User: What surface does this antibody Fv cover on its target, a nonstructural protein from Microvirus sp.?
Target: MIYNVYVVYDKVAEEAGPPFTAVNDAVAQRMFAQMNIPLSLRSEYDLVRVAFYDSKDMLLSPDSPYCLTQKGKEDSDE
Starting heavy and light chains: VH: EVQLVESGGGLVQPGGSLRLSCAASGFTFSYNSMSWVRQAPGKGLEWVSVILPDGDIYYADSVKGRFTISRHNSKNTLYLQMNSLRAEDTAVYYCARGDSSLDVWGQGTTVTVSS VL: DIVMTQSPSFLSASVGDRVTITCRASQGITKFLAWYQQKPGKAPKLLIYAASKLQSGVPSRFSGSGSGTEFTLTISSLQPEDFATYYCQQSYSGGGITFGQGTKLEIK

Predicted complex (target, then binder):
């Protein structure tokens, strides 16, 4: 199956944290929402998909970094 | 060596349907996100849809409910089913590799929706 | 949707000139911005991704800069093959992509 690979990018530090996996973007967004980041600092971070991982072939394919962080909770409510 | 070749464009009346195909070669198709992008005559680029390796799909608001993106990994082929076509869907349709930056593009196929 | 606005819409320049094209986003997009070149009758070609990263096979006279809401594409010494239309494109809005309206670069 495909697992996607994500990072949390710190806009102030200009560097991403360690990668983590999720089965799709929706699960990664839920994991990001559950992270222990103070609400006042949330806008300083981007959730970014960076690769696709095929667990059957044990092969990693790079993705052009794709930002999932959005006003998206607000944009989805619009 | 990396190639995308679109086909299936043509003339269709408003309300009609058309299915576009994109044949991919020179890379592992199943590991890559694939997008459709269109360009109306004399106009700029408009993203249409993307399908990810995990099967997730996203559409532009202008085509939601009318267009369906799909892929057949063993045939290295991307599809766009276009239903309830309107004059404003008239464009060159490009197949492209990616979901953020689009690094490989086909030559495009022309769809004309006219009475 | 995130609206991408390019300036100028048209630009006339001579071979050897330094050319700068600006793209403004309607909200902050960090550095999730790409630049494309399109010649008449041809598909677009990716030049720059992640605001400043040069795509493989693209000449080093092309460069990109910016973050947040304002971005630039610079051609340091214009060549005859660089006369084309240029588009910026954001990939910040989660499943959605928008392009700028384009900048046509013409020979003077």
């Amino acid at each position: 199956m495909i697992y996607n690979v994500y990072v949390v990018y710190d806009k102030v530090a200009e560097e991403a944290g360690p990668p983590f996996t999720a089965v799709n973007d929706a699960v990664a967004q839920r994991m990001f929402a559950q992270m222990n980041i103070p609400l006042s600092l949330r806008s300083e971070y981007d959730l970014v998909r960076v690769a696709f991982y095929d667990s059957k072939d044990m092969l990693l394919s790079p993705d052009s970094p794709y930002c999932l962080t959005q006003k998206g909770k607000e944009d989805s409510d619009e | 060596e990396v190639q995308l070749v679109e086909s299936g464009g043509g003339l269709v009346q408003p309300g009609g349907s058309l299915r576009l195909s994109c044949a991919a070669s020179g890379f592992t198709f199943s590991y890559n996100s694939m997008s459709w992008v269109r360009q109306a005559p004399g106009k700029g680029l408009e993203w249409v849809s993307v399908i990810l390796p995990d099967g997730d799909i996203y559409y532009a608001d202008s085509v939601k409910g009318r267009f369906t993106i799909s892929r057949h990994n063993s045939k290295n082929t991307l599809y766009l089913q276009m239903n309830s076509l309107r004059a404003e869907d008239t464009a060159v349709y490009y197949c492209a590799r990616g979901d953020s930056s689009l690094d490989v593009w086909g030559q495009g196929t022309t769809v004309t929706v006219s009475s | 949707d995130i609206v991408m606005t390019q300036s100028p819409s048209f630009l006339s320049a001579s071979v050897g000139d330094r050319v700068t094209i600006t793209c403004r986003a309607s909200q902050g997009i960090t550095k999730f911005l790409a630049w494309y070149q399109q010649k008449p009758g041809k598909a677009p070609k990716l030049l720059i991704y992640a605001a400043s990263k040069l795509q493989s096979g693209v000449p080093s006279r092309f460069s990109g800069s910016g973050s947040g809401t304002e971005f630039t594409l610079t051609i340091s010494s214009l060549q005859p093959e660089d006369f084309a239309t240029y588009y910026c494109q954001q990939s910040y809005s989660g499943g959605g992509i928008t392009f700028g309206q384009g900048t046509k670069l013409e020979i003077k």

Model: It covers strands bearing F52 and L59, and a loop from D63 to C67, mixing greasy patches with acidic side chains. Binder residues are labelled heavy or light and numbered sequentially along each chain; all others are the target's. Every structure and binding outcome here is computed, not measured.

User: Heavy Y31 packs on D54, L59 and S61 and hydrogen-bonds to D57. Heavy S33 grazes F52. Heavy D99 pairs with R49 and rests on Y66, near D63. Would heavy Y31S, S33F and D99Y make a stronger or weaker candidate?

Model: Weaker, the prediction suggests, with no reliable pose. Losing the salt bridge may contribute, but no mutation is isolated.

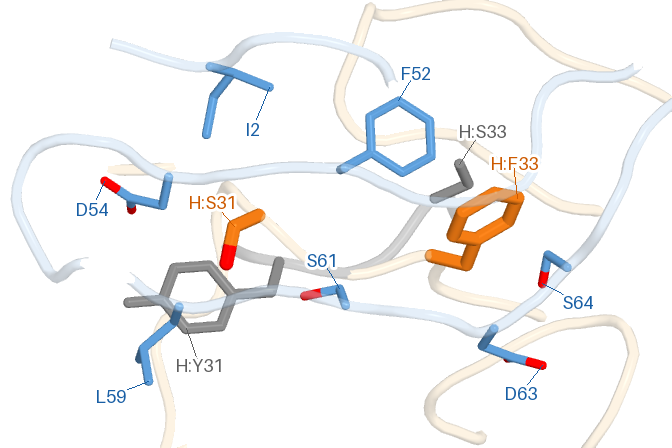
Heavy Y31S and S33F near F52, L59 and D63, with old side chains gray, new ones orange and target residues blue. Throughout, dashed lines are the polar contacts of just the one model drawn; the text follows the consensus of the predictions, so the two can differ.

User: Light S91 brushes C67. With light S91I alone, would binding stay the same?

Model: Yes, it is predicted to stay about level. Isoleucine only skims P65, Y66 and C67, probably burying too little to matter.

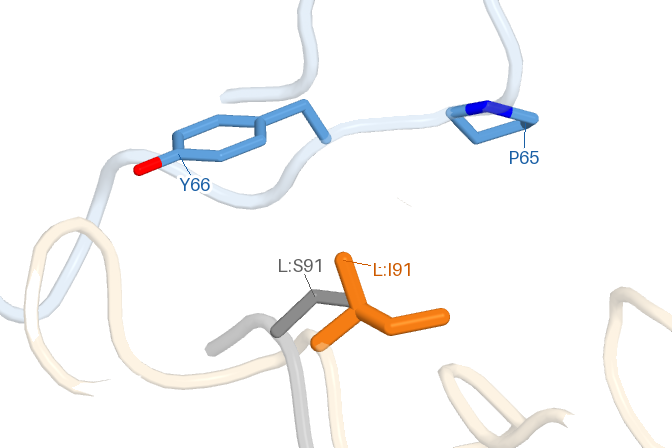
Light S91I beside P65 and Y66.

User: Is complex formation favored or disfavored by heavy Y31N, replacing the ring on D54, L59 and S61?

Model: Neither, as modelled. Asparagine packs on F52 and S61 and hydrogen-bonds to S61 and the L59 backbone, perhaps offsetting the lost tyrosine contacts.

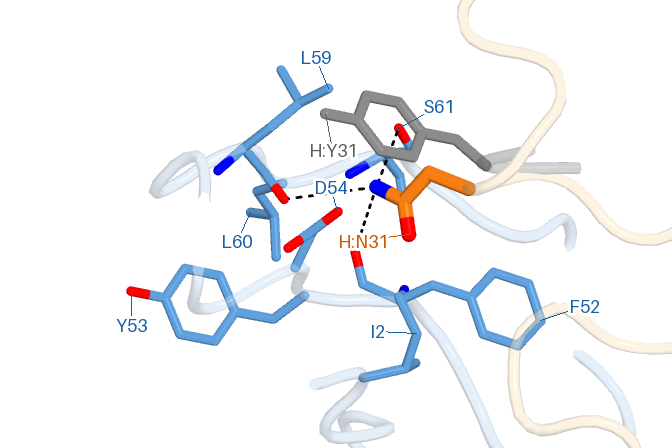
Heavy Y31N near F52, L59 and S61.

User: Would heavy Y31D, heavy D99R and light S91D, at those same sites by D54, R49 and C67, make the binder better?

Model: Probably not; predicted binding is worse, and the pose is uncertain. Aspartate near D54 and arginine near R49 could both meet charge repulsion.

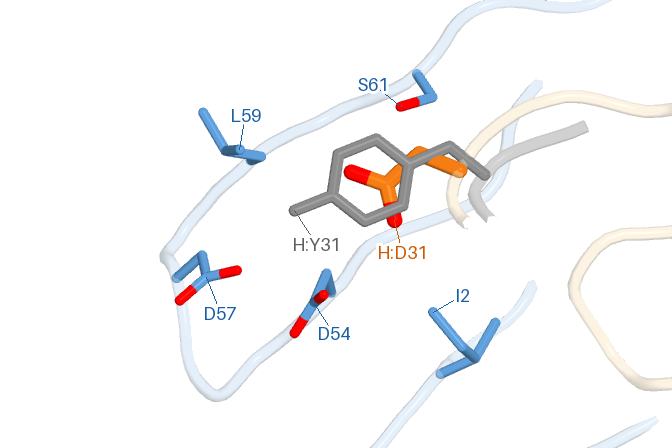
Heavy Y31D near D54 and D57.

User: Heavy D99L removes the charge facing R49, while light G94Y and G95F replace glycines that skim Y66. Is this a stronger binder?

Model: No, it is predicted to be weaker, with no convincing placement. Two rings may crowd a loop that relies on glycine's flexibility, though the missing salt bridge could also matter.

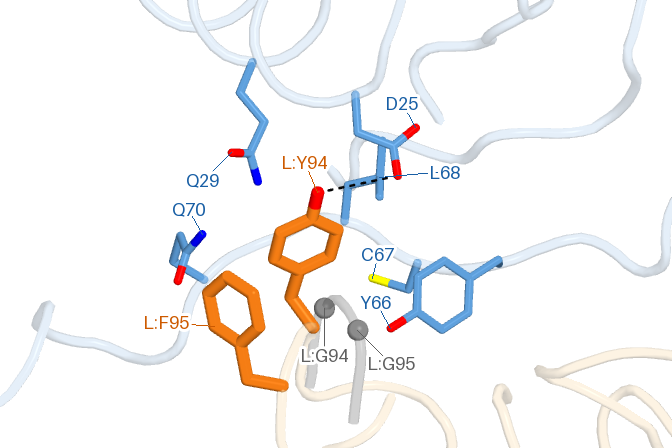
Light G94Y and G95F near Y66 and C67.

User: Light Y92 hydrogen-bonds to D46 and packs on D46, C67 and Q70. Would light Y92A be a stronger or weaker candidate?

Model: Neither; it seems equivalent in the model. Alanine keeps only a faint contact with C67, so the tyrosine apparently contributes less than its contacts suggest.

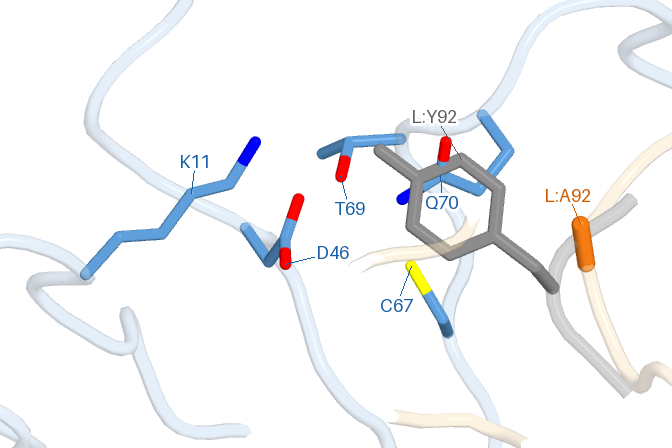
Light Y92A near D46, C67 and Q70.

User: Light T30 touches Y9 and hydrogen-bonds to D46. With light T30F, plus heavy Y31H by L59 and light G95T by Y66, would binding stay the same?

Model: Yes, about the same is expected. Phenylalanine packs on Y9 and K11, histidine hydrogen-bonds to D54 and S61, and threonine finds no lasting contact. Gains and losses may cancel.

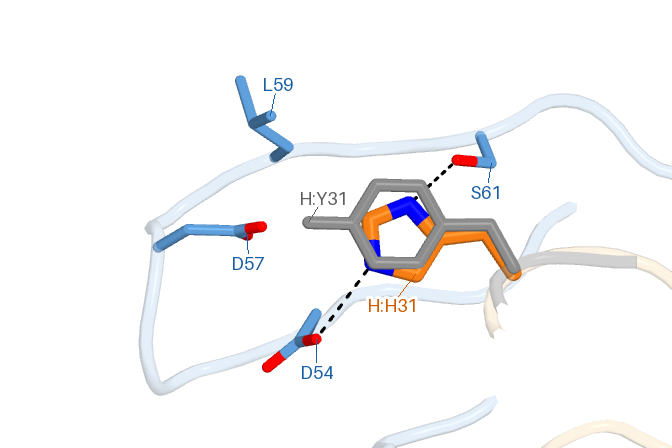
Heavy Y31H near D54, L59 and S61.

User: Light F32 lies against V48, P65 and C67. Do light F32V and Y92F, which drops the hydroxyl bonded to D46, favor the complex?

Model: They are predicted to disfavor it, leaving no dependable pose. Since light 92 tolerates alanine, suspicion falls on light F32V, which may be too short to cover that hydrophobic patch.

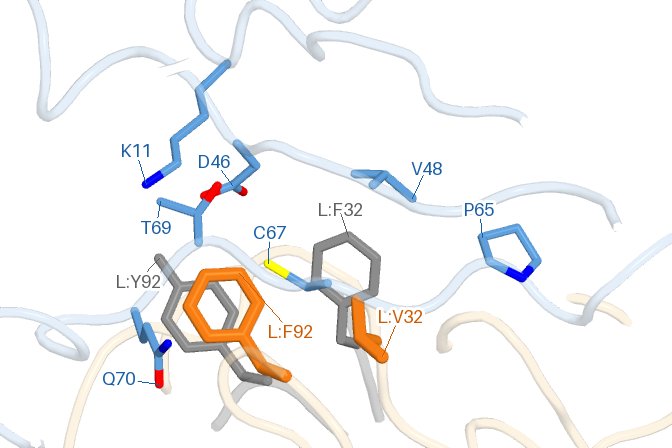
Light Y92F and F32V, laid onto the earlier pose, near D46, V48 and P65.

User: Heavy P53 packs on I2 and F52. Would heavy P53L improve the binder, together with light F32D by V48 and light Y92V by D46?

Model: Probably not; modelled binding is worse and the placement unresolved. Aspartate is a poor match for a greasy patch, and losing proline may loosen the heavy loop.

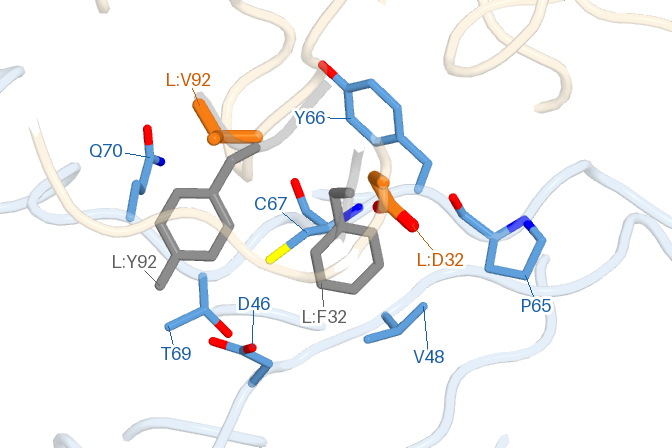
Light Y92V and F32D, laid onto the earlier pose, near V48, P65 and C67.

User: Heavy I57 has no stable contact, while light S91 and G95 graze C67 and Y66. Do heavy I57T, light S91D and light G95T give a stronger binder?

Model: No, a weaker one is predicted, without a trustworthy pose. Both designs containing light S91D fare poorly, so another acid may be unwelcome here, although neither isolates it.

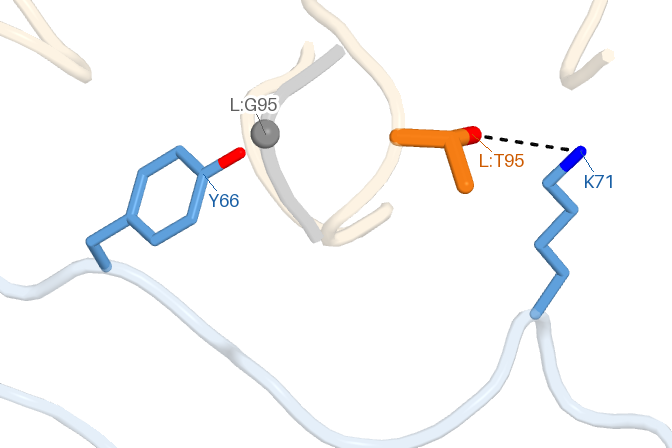
Light G95T near Y66 and K71.

User: Heavy Y31I replaces the tyrosine that packs by L59 and bonds to D57. Stronger or weaker candidate?

Model: Stronger, by prediction, and it becomes the current lead. Isoleucine keeps the packing on D54, L59 and S61 without the D57 bond. As asparagine merely matches tyrosine, a compact hydrophobic side chain seems to suit this spot.

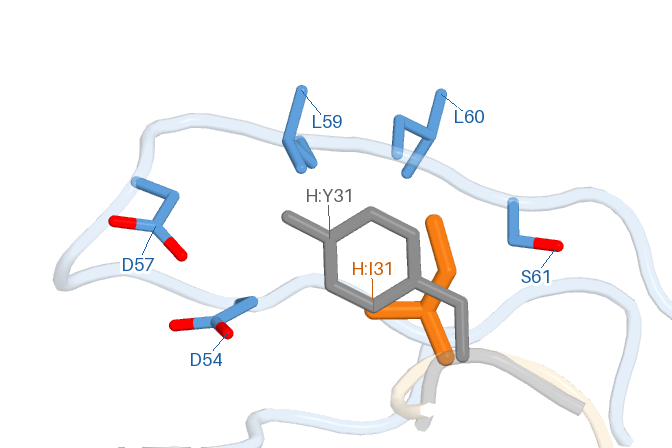
Heavy Y31I near D54, L59 and S61.

User: Heavy G98 makes no consistent contact, and heavy D99 sits between R49 and D63. Light Y92 now bonds to K11 and D46. Adding heavy G98K, heavy D99G and light Y92W, would binding stay the same?

Model: No, predicted binding rises sharply, and all three carry forward in the current lead. The pose shifts. Lysine forms a salt bridge with D63, glycine bonds backbone to backbone with S64, and heavy S33 gains a hydrogen bond to D63. Tryptophan covers V48, P65 and C67, bonding to Q70 and the C67 backbone. Trading repulsion for attraction at D63 and filling the hydrophobic patch plausibly both help, but their shares are unknown.

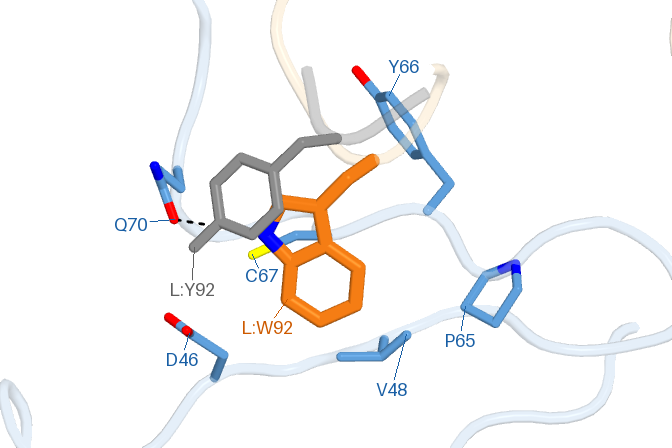
Light Y92W near V48, P65 and C67, with the old binder laid onto the new pose.

User: Light S93 rests on Q70. Is complex formation favored or disfavored by light S93G?

Model: Neither; the prediction hardly moves, so serine stays. Glycine just brushes Y66 and Q70, suggesting that the serine's packing adds little.

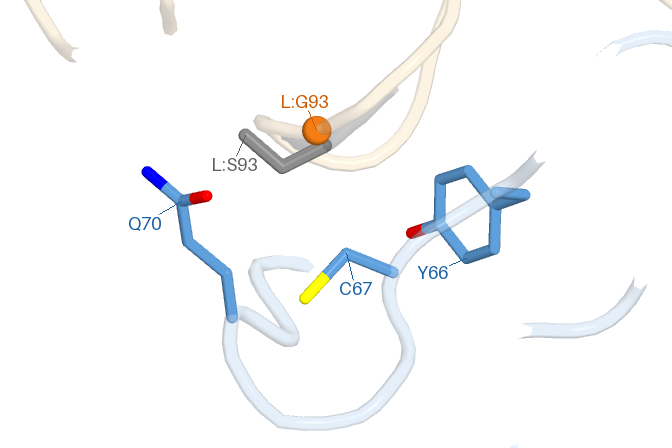
Light S93G near Y66 and Q70.

User: Heavy L52 packs on the target's F52, and heavy S100 skims P62, D63 and S64. Would heavy L52Q and S100V make the binder better?

Model: Probably, yes; modelled binding improves, and both join the current lead. Glutamine keeps the F52 contact and hydrogen-bonds to R49, offering the arginine a neutral partner. Valine packs on P62 while its backbone bonds to S64. Either could account for the gain.

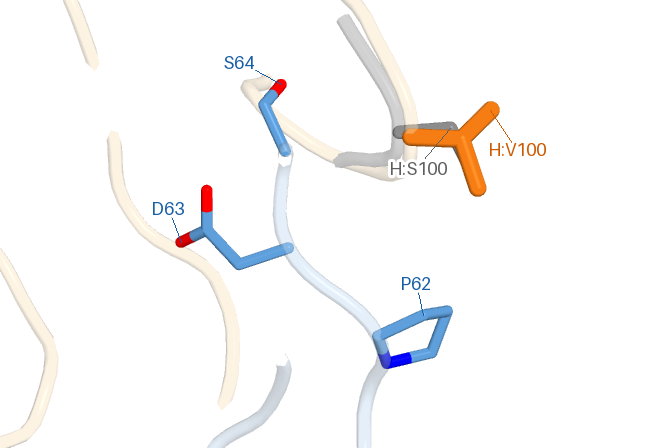
Heavy S100V beside P62, D63 and S64.

User: Heavy P53 rests on I2 and F52, heavy G99 bonds to S64, and light G94 grazes Y66 and K73. Do heavy P53G, heavy G99R and light G94T give a stronger binder?

Model: No, predicted binding is far weaker. Glycine scarcely reaches I2 and F52, and threonine makes only glancing contacts. Arginine keeps the S64 bonds and packs on P62, but heavy V100 loses its contact there. Lost proline packing and competition for P62 are both plausible causes.

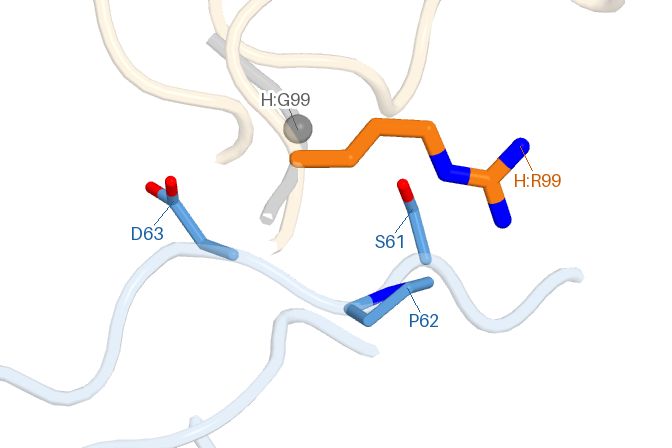
Heavy G99R near S61, P62 and D63.

User: Heavy S33 bonds to D63, heavy Y58 packs on D75 and S76, and the light G95 backbone bonds to Y66. Would heavy S33H, heavy Y58F and light G95D be a stronger or weaker candidate?

Model: Much weaker, the model indicates. Histidine keeps a D63 bond and packs on F52, but phenylalanine loses its hold on the target, and aspartate loses the Y66 bond. Heavy V100 again leaves P62. The bulkier histidine might unsettle its neighbors, though blame cannot be assigned.

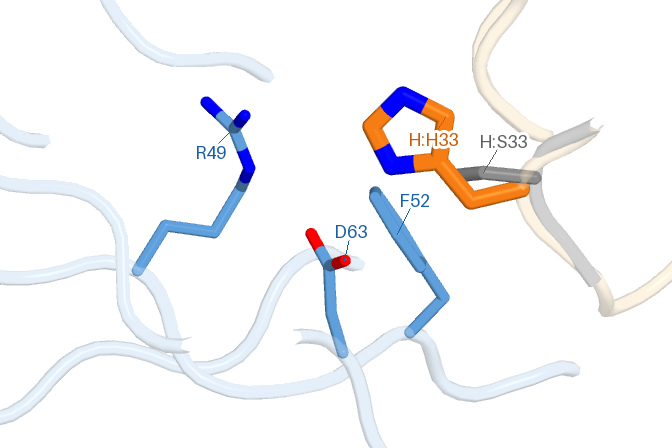
Heavy S33H near R49, F52 and D63.

User: Which design is best overall?

Model: The one with heavy Y31I, L52Q, G98K, D99G and S100V plus light Y92W. It has a confidently modelled interface and is predicted to bind far better than the start.
Final sequences: VH: EVQLVESGGGLVQPGGSLRLSCAASGFTFSINSMSWVRQAPGKGLEWVSVIQPDGDIYYADSVKGRFTISRHNSKNTLYLQMNSLRAEDTAVYYCARKGVSLDVWGQGTTVTVSS VL: DIVMTQSPSFLSASVGDRVTITCRASQGITKFLAWYQQKPGKAPKLLIYAASKLQSGVPSRFSGSGSGTEFTLTISSLQPEDFATYYCQQSWSGGGITFGQGTKLEIK

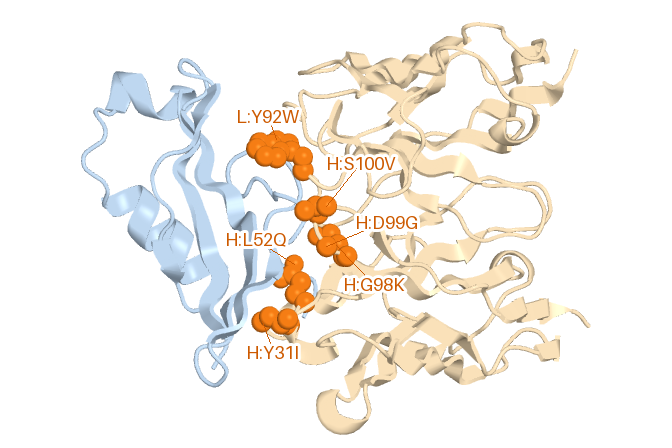
The whole final complex, target pale blue and binder pale orange, with side chains that differ from the start as orange spheres.

User: What does this target want from a binder?

Model: The predictions favor hydrophobic cover on two patches: isoleucine at heavy 31 and proline at heavy 53 around F52, and tryptophan at light 92 with phenylalanine at light 32 around P65. Between them, they favor lysine at heavy 98 and serine at heavy 33 for D63, glycine at heavy 99 against the S64 backbone, valine at heavy 100 on P62, and glutamine at heavy 52 for R49. Only heavy Y31I improves predicted binding as a lone mutation; the other preferences are inferred from combinations and contacts.

The predictions argue against replacing heavy P53 or light F32, adding aspartates along this acidic surface, or crowding the glycines at heavy 99 and light 94 and 95 with large side chains.